Target: Anti-sigma F factor antagonist from Bacillus subtilis

Target sequence: SLGIDMNVKESVLCIRLTGELDHHTAETLKQKVTQSLEKDDIRHIVLNLEDLSFMDSSGLGVILGRYKQIKQIGGEMVVCAISPAVKRLFDMSGLFKIIRFEQSEQQALLTLGVAS

Starting minibinder sequence: SLENRRAVKKLGKQLKKLKKLLRQYKKAGGKSPILAAKIATLSKKIQNNFLGIFMRDPGEDAPDFQAALALFDKAIQ

A model of the two together, with the target as the first chain:
């Protein structure tokens, strides 16, 4: 199962995931993020994976799809607090080459110019 | 596109080769500089190939990109 907590702070969509991001849950995340981008004035995304215990390539796909969405409007995506298990998939795919990584949500927000 | 179809086939071969090199590296006690260098080089090629497929495809639902994702799932098993 996947828990999704989302809130907007100074045009940054802050997403916190808990549980598993896989082929059963990835579409839910895609739909929720897309809906928020359509309804709110969003410039950037911070994706907090601190409590994510599992991710497969479906999660990679959804993250990359949202990266394209945010880049098309001139924004940035920052991922933070990944576990060793999730890091392996990011390393193999090379996501760190195109998506910023920070140790914490606080640092991710600071990188985007948001007071924490 | 034909470029992405070729890239997906290459990615599959690269991931199989990486799995084999990692197995060899483990058998060598994780201390072979030659195998470590081969693994690092191949990993960079895999990353560039995969990200190229992503950047060339119009969307996340594109068949070639989805096929590339499936290859990563197979490789991490």
């Amino acid at each position: 199962s996947l828990g999704i907590d989302m809130n907007v702070k100074e045009s940054v969509l802050c997403i916190r995931l808990t549980g598993e991001l896989d082929h059963h849950t990835a579409e839910t995340l895609k739909q929720k993020v897309t809906q928020s981008l359509e309804k709110d004035d969003i410039r950037h995304i911070v994706l907090n994976l601190e409590d994510l215990s599992f991710m497969d390539s479906s999660g990679l796909g959804v993250i990359l799809g949202r990266y394209k969405q945010i880049k098309q409007i001139g924004g940035e995506m920052v991922v933070c607090a990944i576990s060793p298990a999730v890091k392996r998939l990011f390393d193999m795919s090379g996501l760190f080459k195109i998506i910023r990584f920070e140790q914490s949500e606080q640092q991710a927000l600071l990188t985007l110019g948001v007071a924490s | 596109s034909l470029e992405n179809r070729r890239a997906v086939k290459k990615l599959g071969k690269q991931l199989k080769k990486l799995k084999k090199l990692l197995r060899q590296y483990k058998k060598a006690g994780g201390k072979s500089p030659i195998l470590a260098a081969k693994i690092a080089t191949l990993s960079k090629k895999i990353q560039n190939n995969f990200l190229g497929i992503f950047m060339r495809d119009p969307g996340e639902d594109a068949p070639d990109f989805q096929a590339a994702l499936a290859l990563f799932d197979k490789a991490i098993q």

All structures and outcomes below were predicted computationally, and none was checked by experiment.

## Mutant 1: A75→R

Binder residue A75, in helix 3, only grazed target M92. In the prediction, A75→R appeared to impair binding to the target. The arginine found no stable partner, and binder M55 lost its contact with target I98. A long, charged side chain may have been a poor neighbor for the nonpolar M92, though the contacts gave no clear cause. The starting design remained the parent sequence.

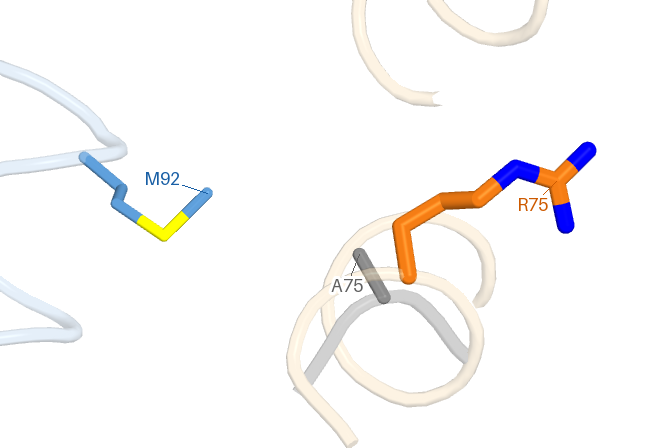
A75→R beside target M92, with the old side chain in gray, the new one in orange and the target residue in blue. Each close-up shows one of several predicted models, with close polar atoms joined by dashes; a bond that most other predictions lack is treated as absent in the text.

## Mutant 2: D57→E

Binder D57, in the loop between helices 2 and 3, made a backbone hydrogen bond to target K68. Taken on its own, D57→E was predicted to be binding-neutral. Glutamate preserved both the charge and the bond, which probably explained the tolerance, although binder E60 stopped packing against target K30 and G65. The substitution was not kept.

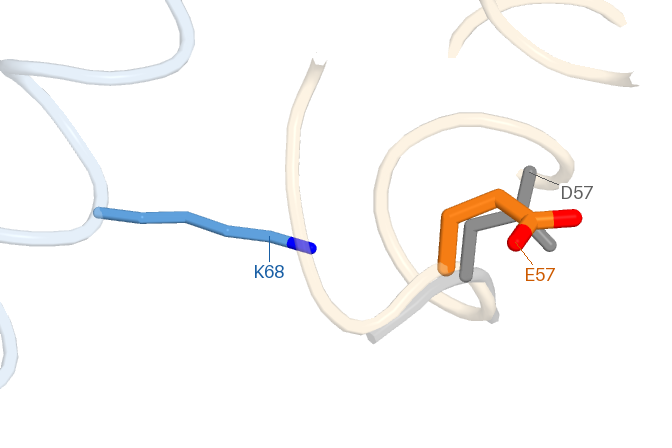
D57→E shown with target K68.

## Mutant 3: E60→D

Binder loop residue E60 formed salt bridges with target K30 and R66 and rested against K30 and G65. The E60→D mutant was modelled as a likely looser binder than the parent sequence. Aspartate retained the salt bridges and the G65 contact but no longer packed against K30. Elsewhere, binder I76 engaged target R88, while binder M55 left target I98. With the charge unchanged, the shorter reach was the likely cost, and E60 stayed.

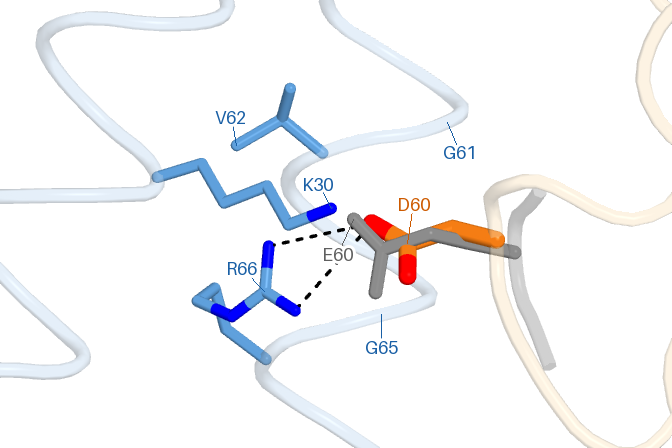
E60→D among target K30, G61, V62, G65 and R66.

## Mutant 4: F72→L

F72, in binder helix 3, lay against target M92 and S93. When the binder was changed by F72→L, a slight enhancement of predicted binding followed. Leucine touched only M92 in this model, so added contact was not the explanation. A smaller, still hydrophobic side chain may have fitted more comfortably beside the methionine. This mutant became the parent sequence.

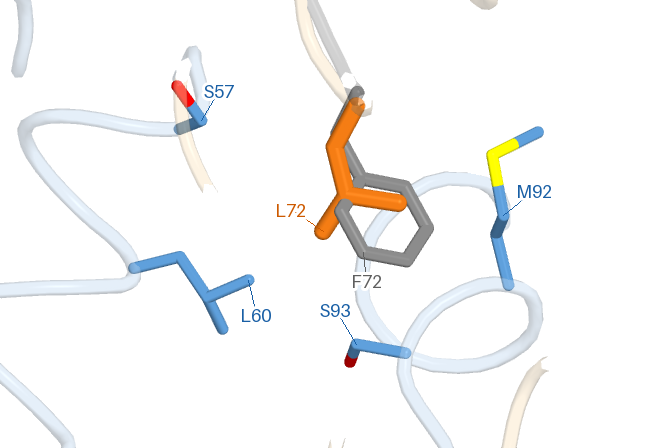
F72→L with target S57, L60, M92 and S93.

## Mutant 5: N48→D

N48, in binder helix 2, was hydrogen-bonded to target K97. N48→D appeared to have no effect on predicted binding. Aspartate formed a salt bridge with K97. Binder L72 and I76 gained contacts with target L89 and R88, respectively, while binder F54 lost target Y67. The cost of stripping water from a charged group may have offset the added attraction. The parent sequence was unchanged.

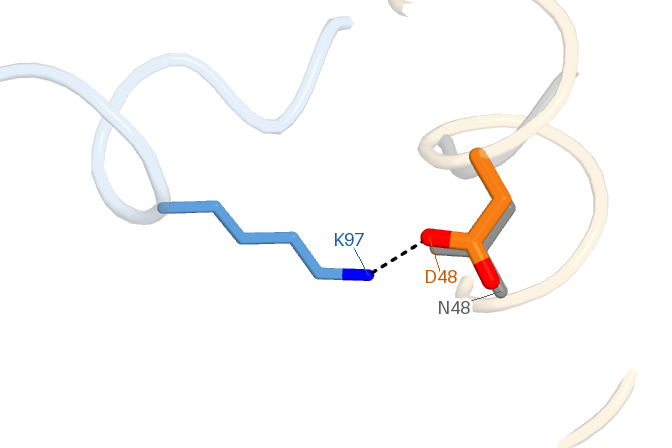
N48→D next to target K97.

## Mutant 6: F50→Y

F50, in binder helix 2, packed against target L60, L64 and S93. By itself, F50→Y appeared to strongly disfavor binding in the model. Tyrosine lost the leucines and merely brushed target M92 and S93. Binder F54 also lost its packing against target Y67 and K68, although binder M55 reached Y67 and binder L72 reached target L89. The added hydroxyl probably could not be accommodated against this largely nonpolar patch. F50 was retained.

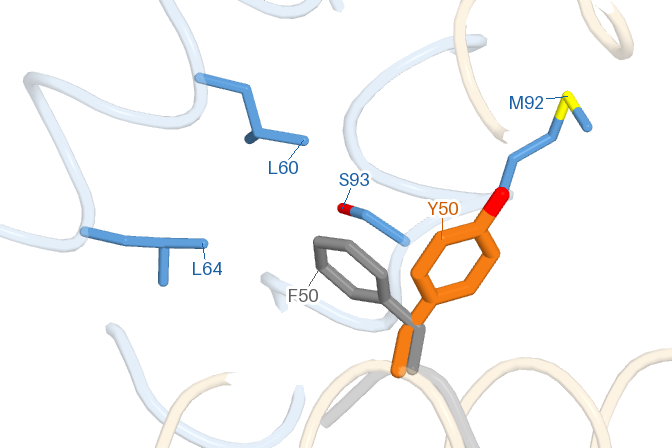
F50→Y with target L60, L64, M92 and S93.

## Mutant 7: D57→S

Binder D57 still met the target through its backbone hydrogen bond to K68. The D57→S mutant was computed to be a likely tighter binder than the parent sequence. Serine kept that bond, binder E60 gained packing against target G61, and binder I76 gained a backbone hydrogen bond to target R88. Because the direct contact was unchanged, the benefit was probably indirect, perhaps from a small, neutral residue letting the loop settle in this particular sequence. D57→S was carried forward with F72→L.

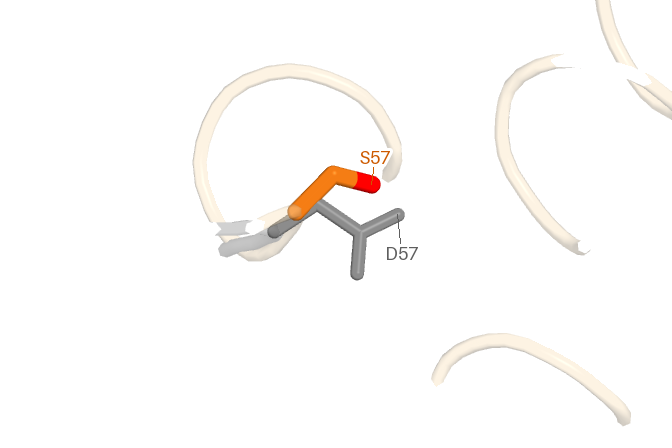
D57→S in the binder loop, with no target residue near enough to be drawn.

## Mutant 8: I76→L

I76, near the end of binder helix 3, packed against target R88, L89 and M92 and made a backbone hydrogen bond to R88. Changing the binder by I76→L had no net effect on predicted binding. Leucine covered the same residues without the hydrogen bond, suggesting that hydrophobic coverage mattered more than that bond or the branching of the side chain. The parent sequence kept I76.

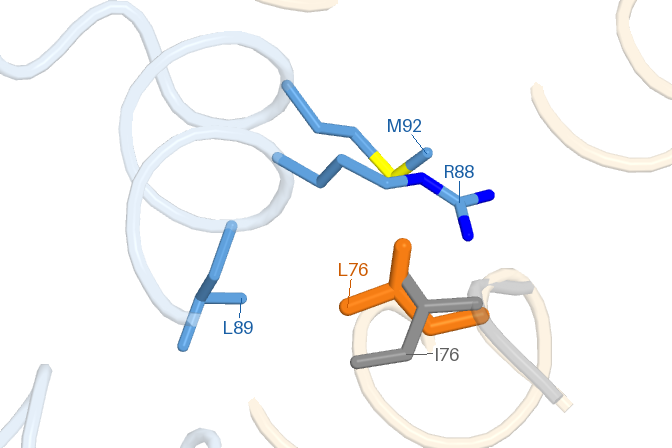
I76→L against target R88, L89 and M92.

## Mutant 9: L69→Q

L69, in binder helix 3, lay across target S57, L60 and G61, with a backbone hydrogen bond to that serine. L69→Q appeared to leave modelled binding about the same. Glutamine kept the contacts with target S57 and added a hydrogen bond to its backbone, but lost L60 and G61. Binder F50 and F54 also shed contacts with target L64, Y67 and K68. The new polar bond may have compensated for these losses. The substitution was set aside.

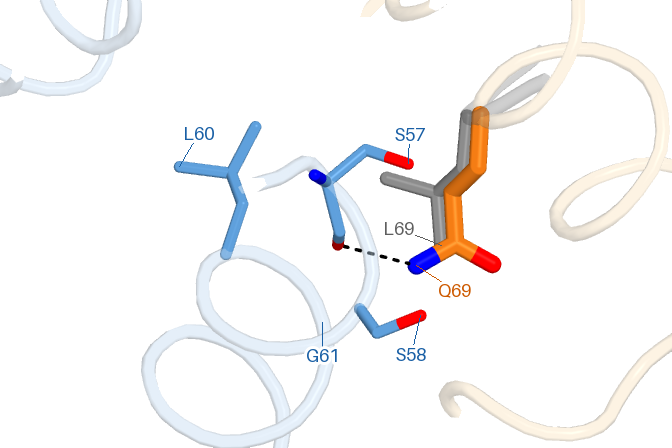
L69→Q with target S57, S58, L60 and G61.

## Mutant 10: I76→Q

In the parent sequence, binder I76 covered target R88, L89 and M92. In isolation, I76→Q was predicted to disfavor binding by a large margin. Glutamine hydrogen-bonded to R88 but gave up the packing, and the binder shifted on the target. Binder Q47 traded contacts with target S93 and K97 for M92, and binder F54 reached target L60. Since leucine had been tolerated, position 76 seemed to need a nonpolar side chain to anchor the helix end. The mutant was dropped.

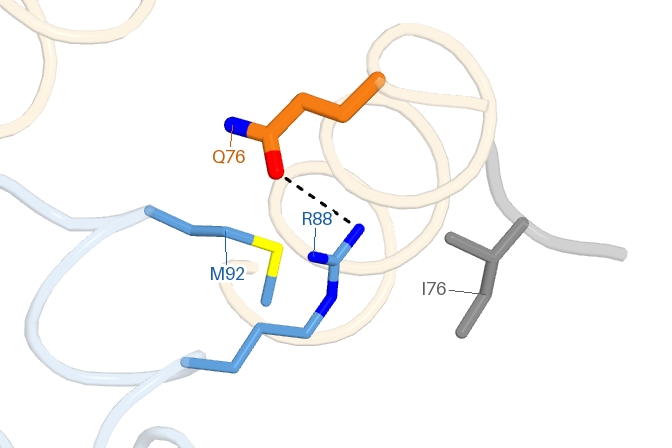
I76→Q near target R88 and M92, with the old binder laid onto the new pose.

## Mutant 11: F54→W

F54, in binder helix 2, rested against target L64, Y67 and K68 and made a backbone hydrogen bond to K68. The prediction put F54→W roughly on par with the parent sequence for binding. Tryptophan kept the packing and extended to target I98, but lost the hydrogen bond. Binder M55 lost I98, and binder I76 lost its bond to target R88. The larger ring seemed mainly to redistribute contacts, and it was not adopted.

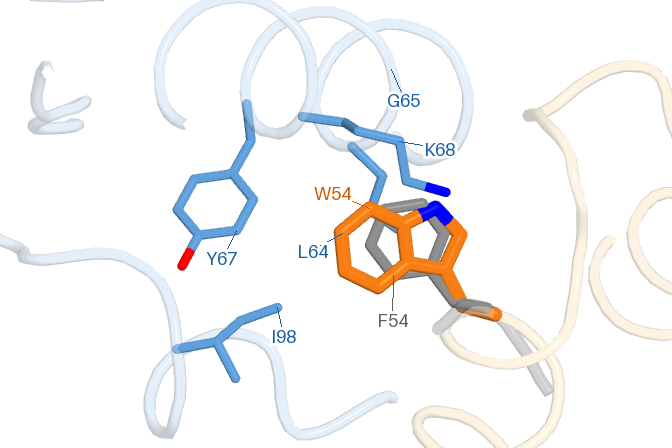
F54→W among target L64, G65, Y67, K68 and I98.

## Mutant 12: F54→E

The same binder ring, lying against target L64, Y67 and K68, was next replaced by an acidic side chain. What followed from F54→E was an impairment of predicted binding. Glutamate held on to L64 and K68 and added a salt bridge to K68, but lost Y67. Binder Q47 and L51 stopped packing against target K97, and L51 also left I98, while binder E60 gained packing against target K30. Given the tolerance for tryptophan, a broad aromatic surface probably served this site better than a charge pair. F54 stayed.

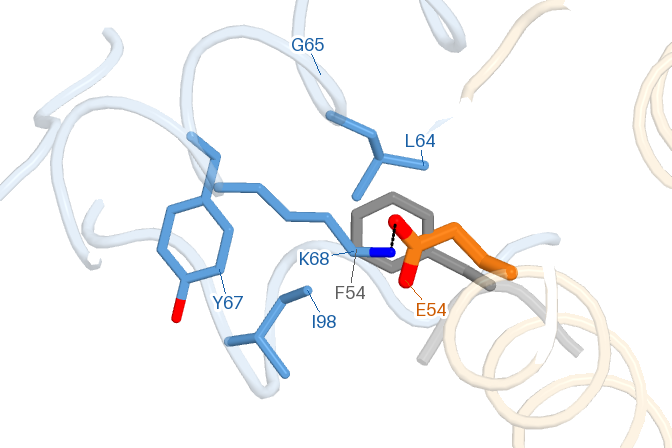
F54→E among target L64, G65, Y67, K68 and I98.

## Mutant 13: L22→E + K44→N + G59→N + I76→L

Binder L22 in helix 1 and G59 in the loop had no persistent contact with the target. Binder K44 in helix 2 only skimmed target K97, and binder I76 covered target R88, L89 and M92. Together, L22→E + K44→N + G59→N + I76→L appeared to improve binding in the model.

E22 formed a salt bridge with target R88, N44 hydrogen-bonded to target K97, and N59 made no lasting contact. L76 kept the packing without the backbone bond to R88, and binder F54 lost target Y67. Since I76→L alone had been neutral, the new polar contacts and the removal of a positive charge near K97 were plausible contributors, but no single substitution could be credited. All four entered the parent sequence.

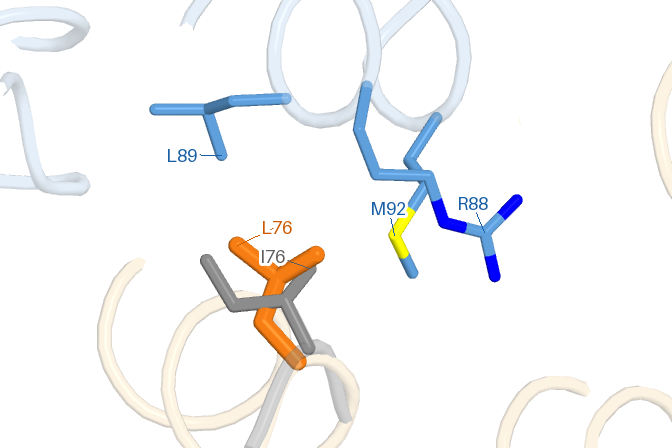
I76→L, one of the combined substitutions, with target R88, L89 and M92.

## Mutant 14: D73→H

D73, in binder helix 3, packed against target S57 and hydrogen-bonded to its side chain and backbone, but sat near the like-charged target D56. Considered alone, D73→H appeared binding-neutral in the prediction. Histidine made only glancing contact with D56 and S57. Binder L72 and L76 lost some packing, while binder Q47 and F54 picked up target F96 and Y67, respectively. Relief from charge repulsion may have balanced the lost hydrogen bonds. D73 was kept.

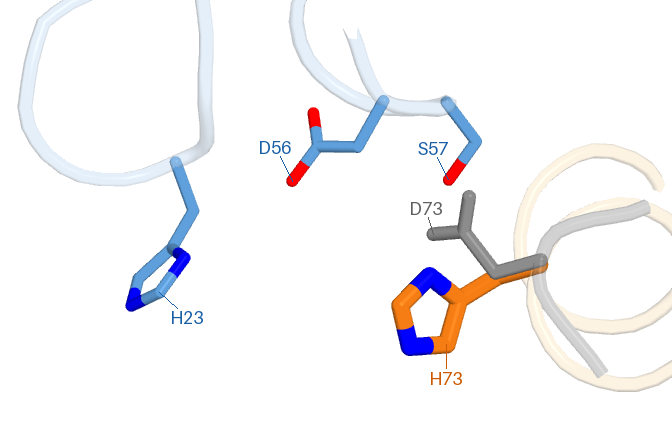
D73→H near target H23, D56 and S57.

## Mutant 15: M55→Y

M55, in binder helix 2, touched target Y67 and I98. The M55→Y mutant was expected to bind about as tightly as the parent sequence. Tyrosine preserved that packing and added a hydrogen bond to Y67. Binder F54 also regained Y67, and binder A75 settled against target M92. Why these added contacts brought no gain was unclear. The substitution was not carried forward.

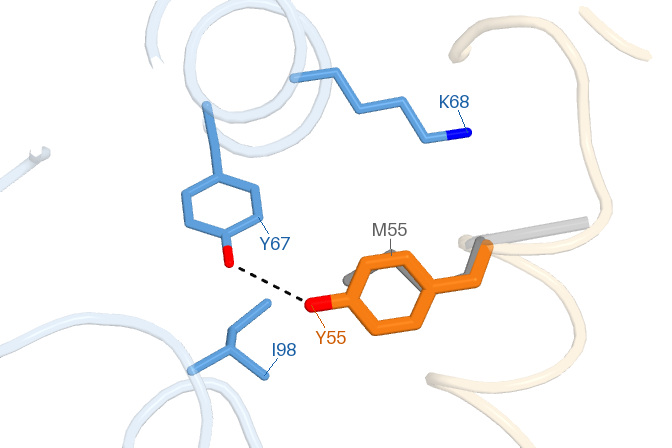
M55→Y with target Y67, K68 and I98.

## Mutant 16: S57→D

Binder S57 made the loop's backbone hydrogen bond to target K68. The binder was changed by S57→D, restoring the starting residue, and no net effect on computed binding followed. The bond persisted, binder Q47 gained target F96, and binder F65 gained target G61. Serine's earlier advantage therefore seemed to depend on the surrounding sequence, which now included the nearby G59→N among other substitutions. The parent sequence kept serine.

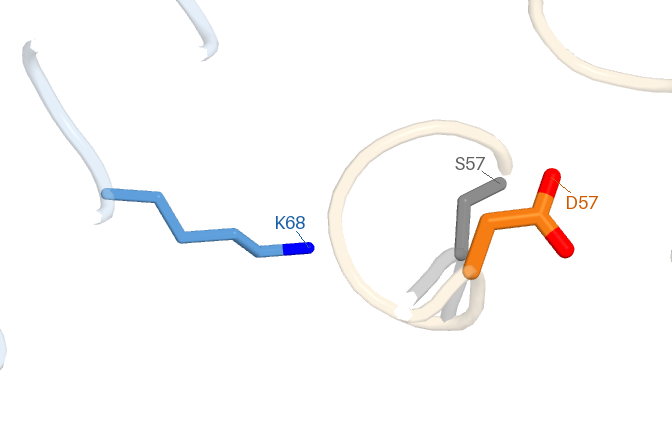
Binder S57→D shown with target K68.

## Final design and target preferences

Mutant 13 was the best design overall and was predicted to bind far better than the starting sequence. It carried L22→E + K44→N + D57→S + G59→N + F72→L + I76→L.

Final sequence: SLENRRAVKKLGKQLKKLKKLERQYKKAGGKSPILAAKIATLSNKIQNNFLGIFMRSPNEDAPDFQAALALLDKALQ

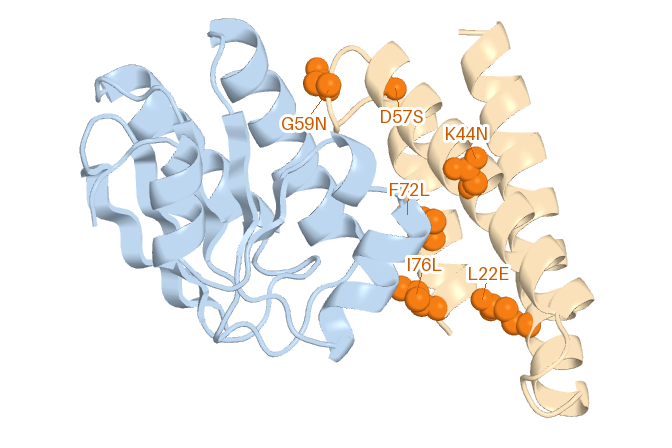
The whole final complex, with the target in pale blue, the binder in pale orange and the side chains that differ from the start as orange spheres.

The predictions favored a hydrophobic face on binder helices 2 and 3. Phenylalanine suited binder position 50, against target L60, L64 and S93, and either phenylalanine or tryptophan suited position 54, against target L64 and K68. Binder L51 and M55 covered the area around target I98. Near target L89 and M92, leucine was slightly preferred to phenylalanine at binder position 72, and isoleucine or leucine served at 76.

Around that face, the models favored acidic or polar partners for the target's basic residues. Binder E60 paired with target K30 and R66, binder D61 with K30, and binder Q47 and N48 with K97. Binder E22 and N44, facing target R88 and K97, were favored only as part of a combination. Binder positions 48, 55, 69 and 73 tolerated the substitutions tried, and serine at 57 helped in one background only.

The predictions argued most strongly against tyrosine at binder position 50 and glutamine at 76, and also against glutamate at 54, the shorter aspartate at 60 and arginine at 75. At positions 54 and 76, they favored keeping nonpolar packing over trading it for a new salt bridge or hydrogen bond.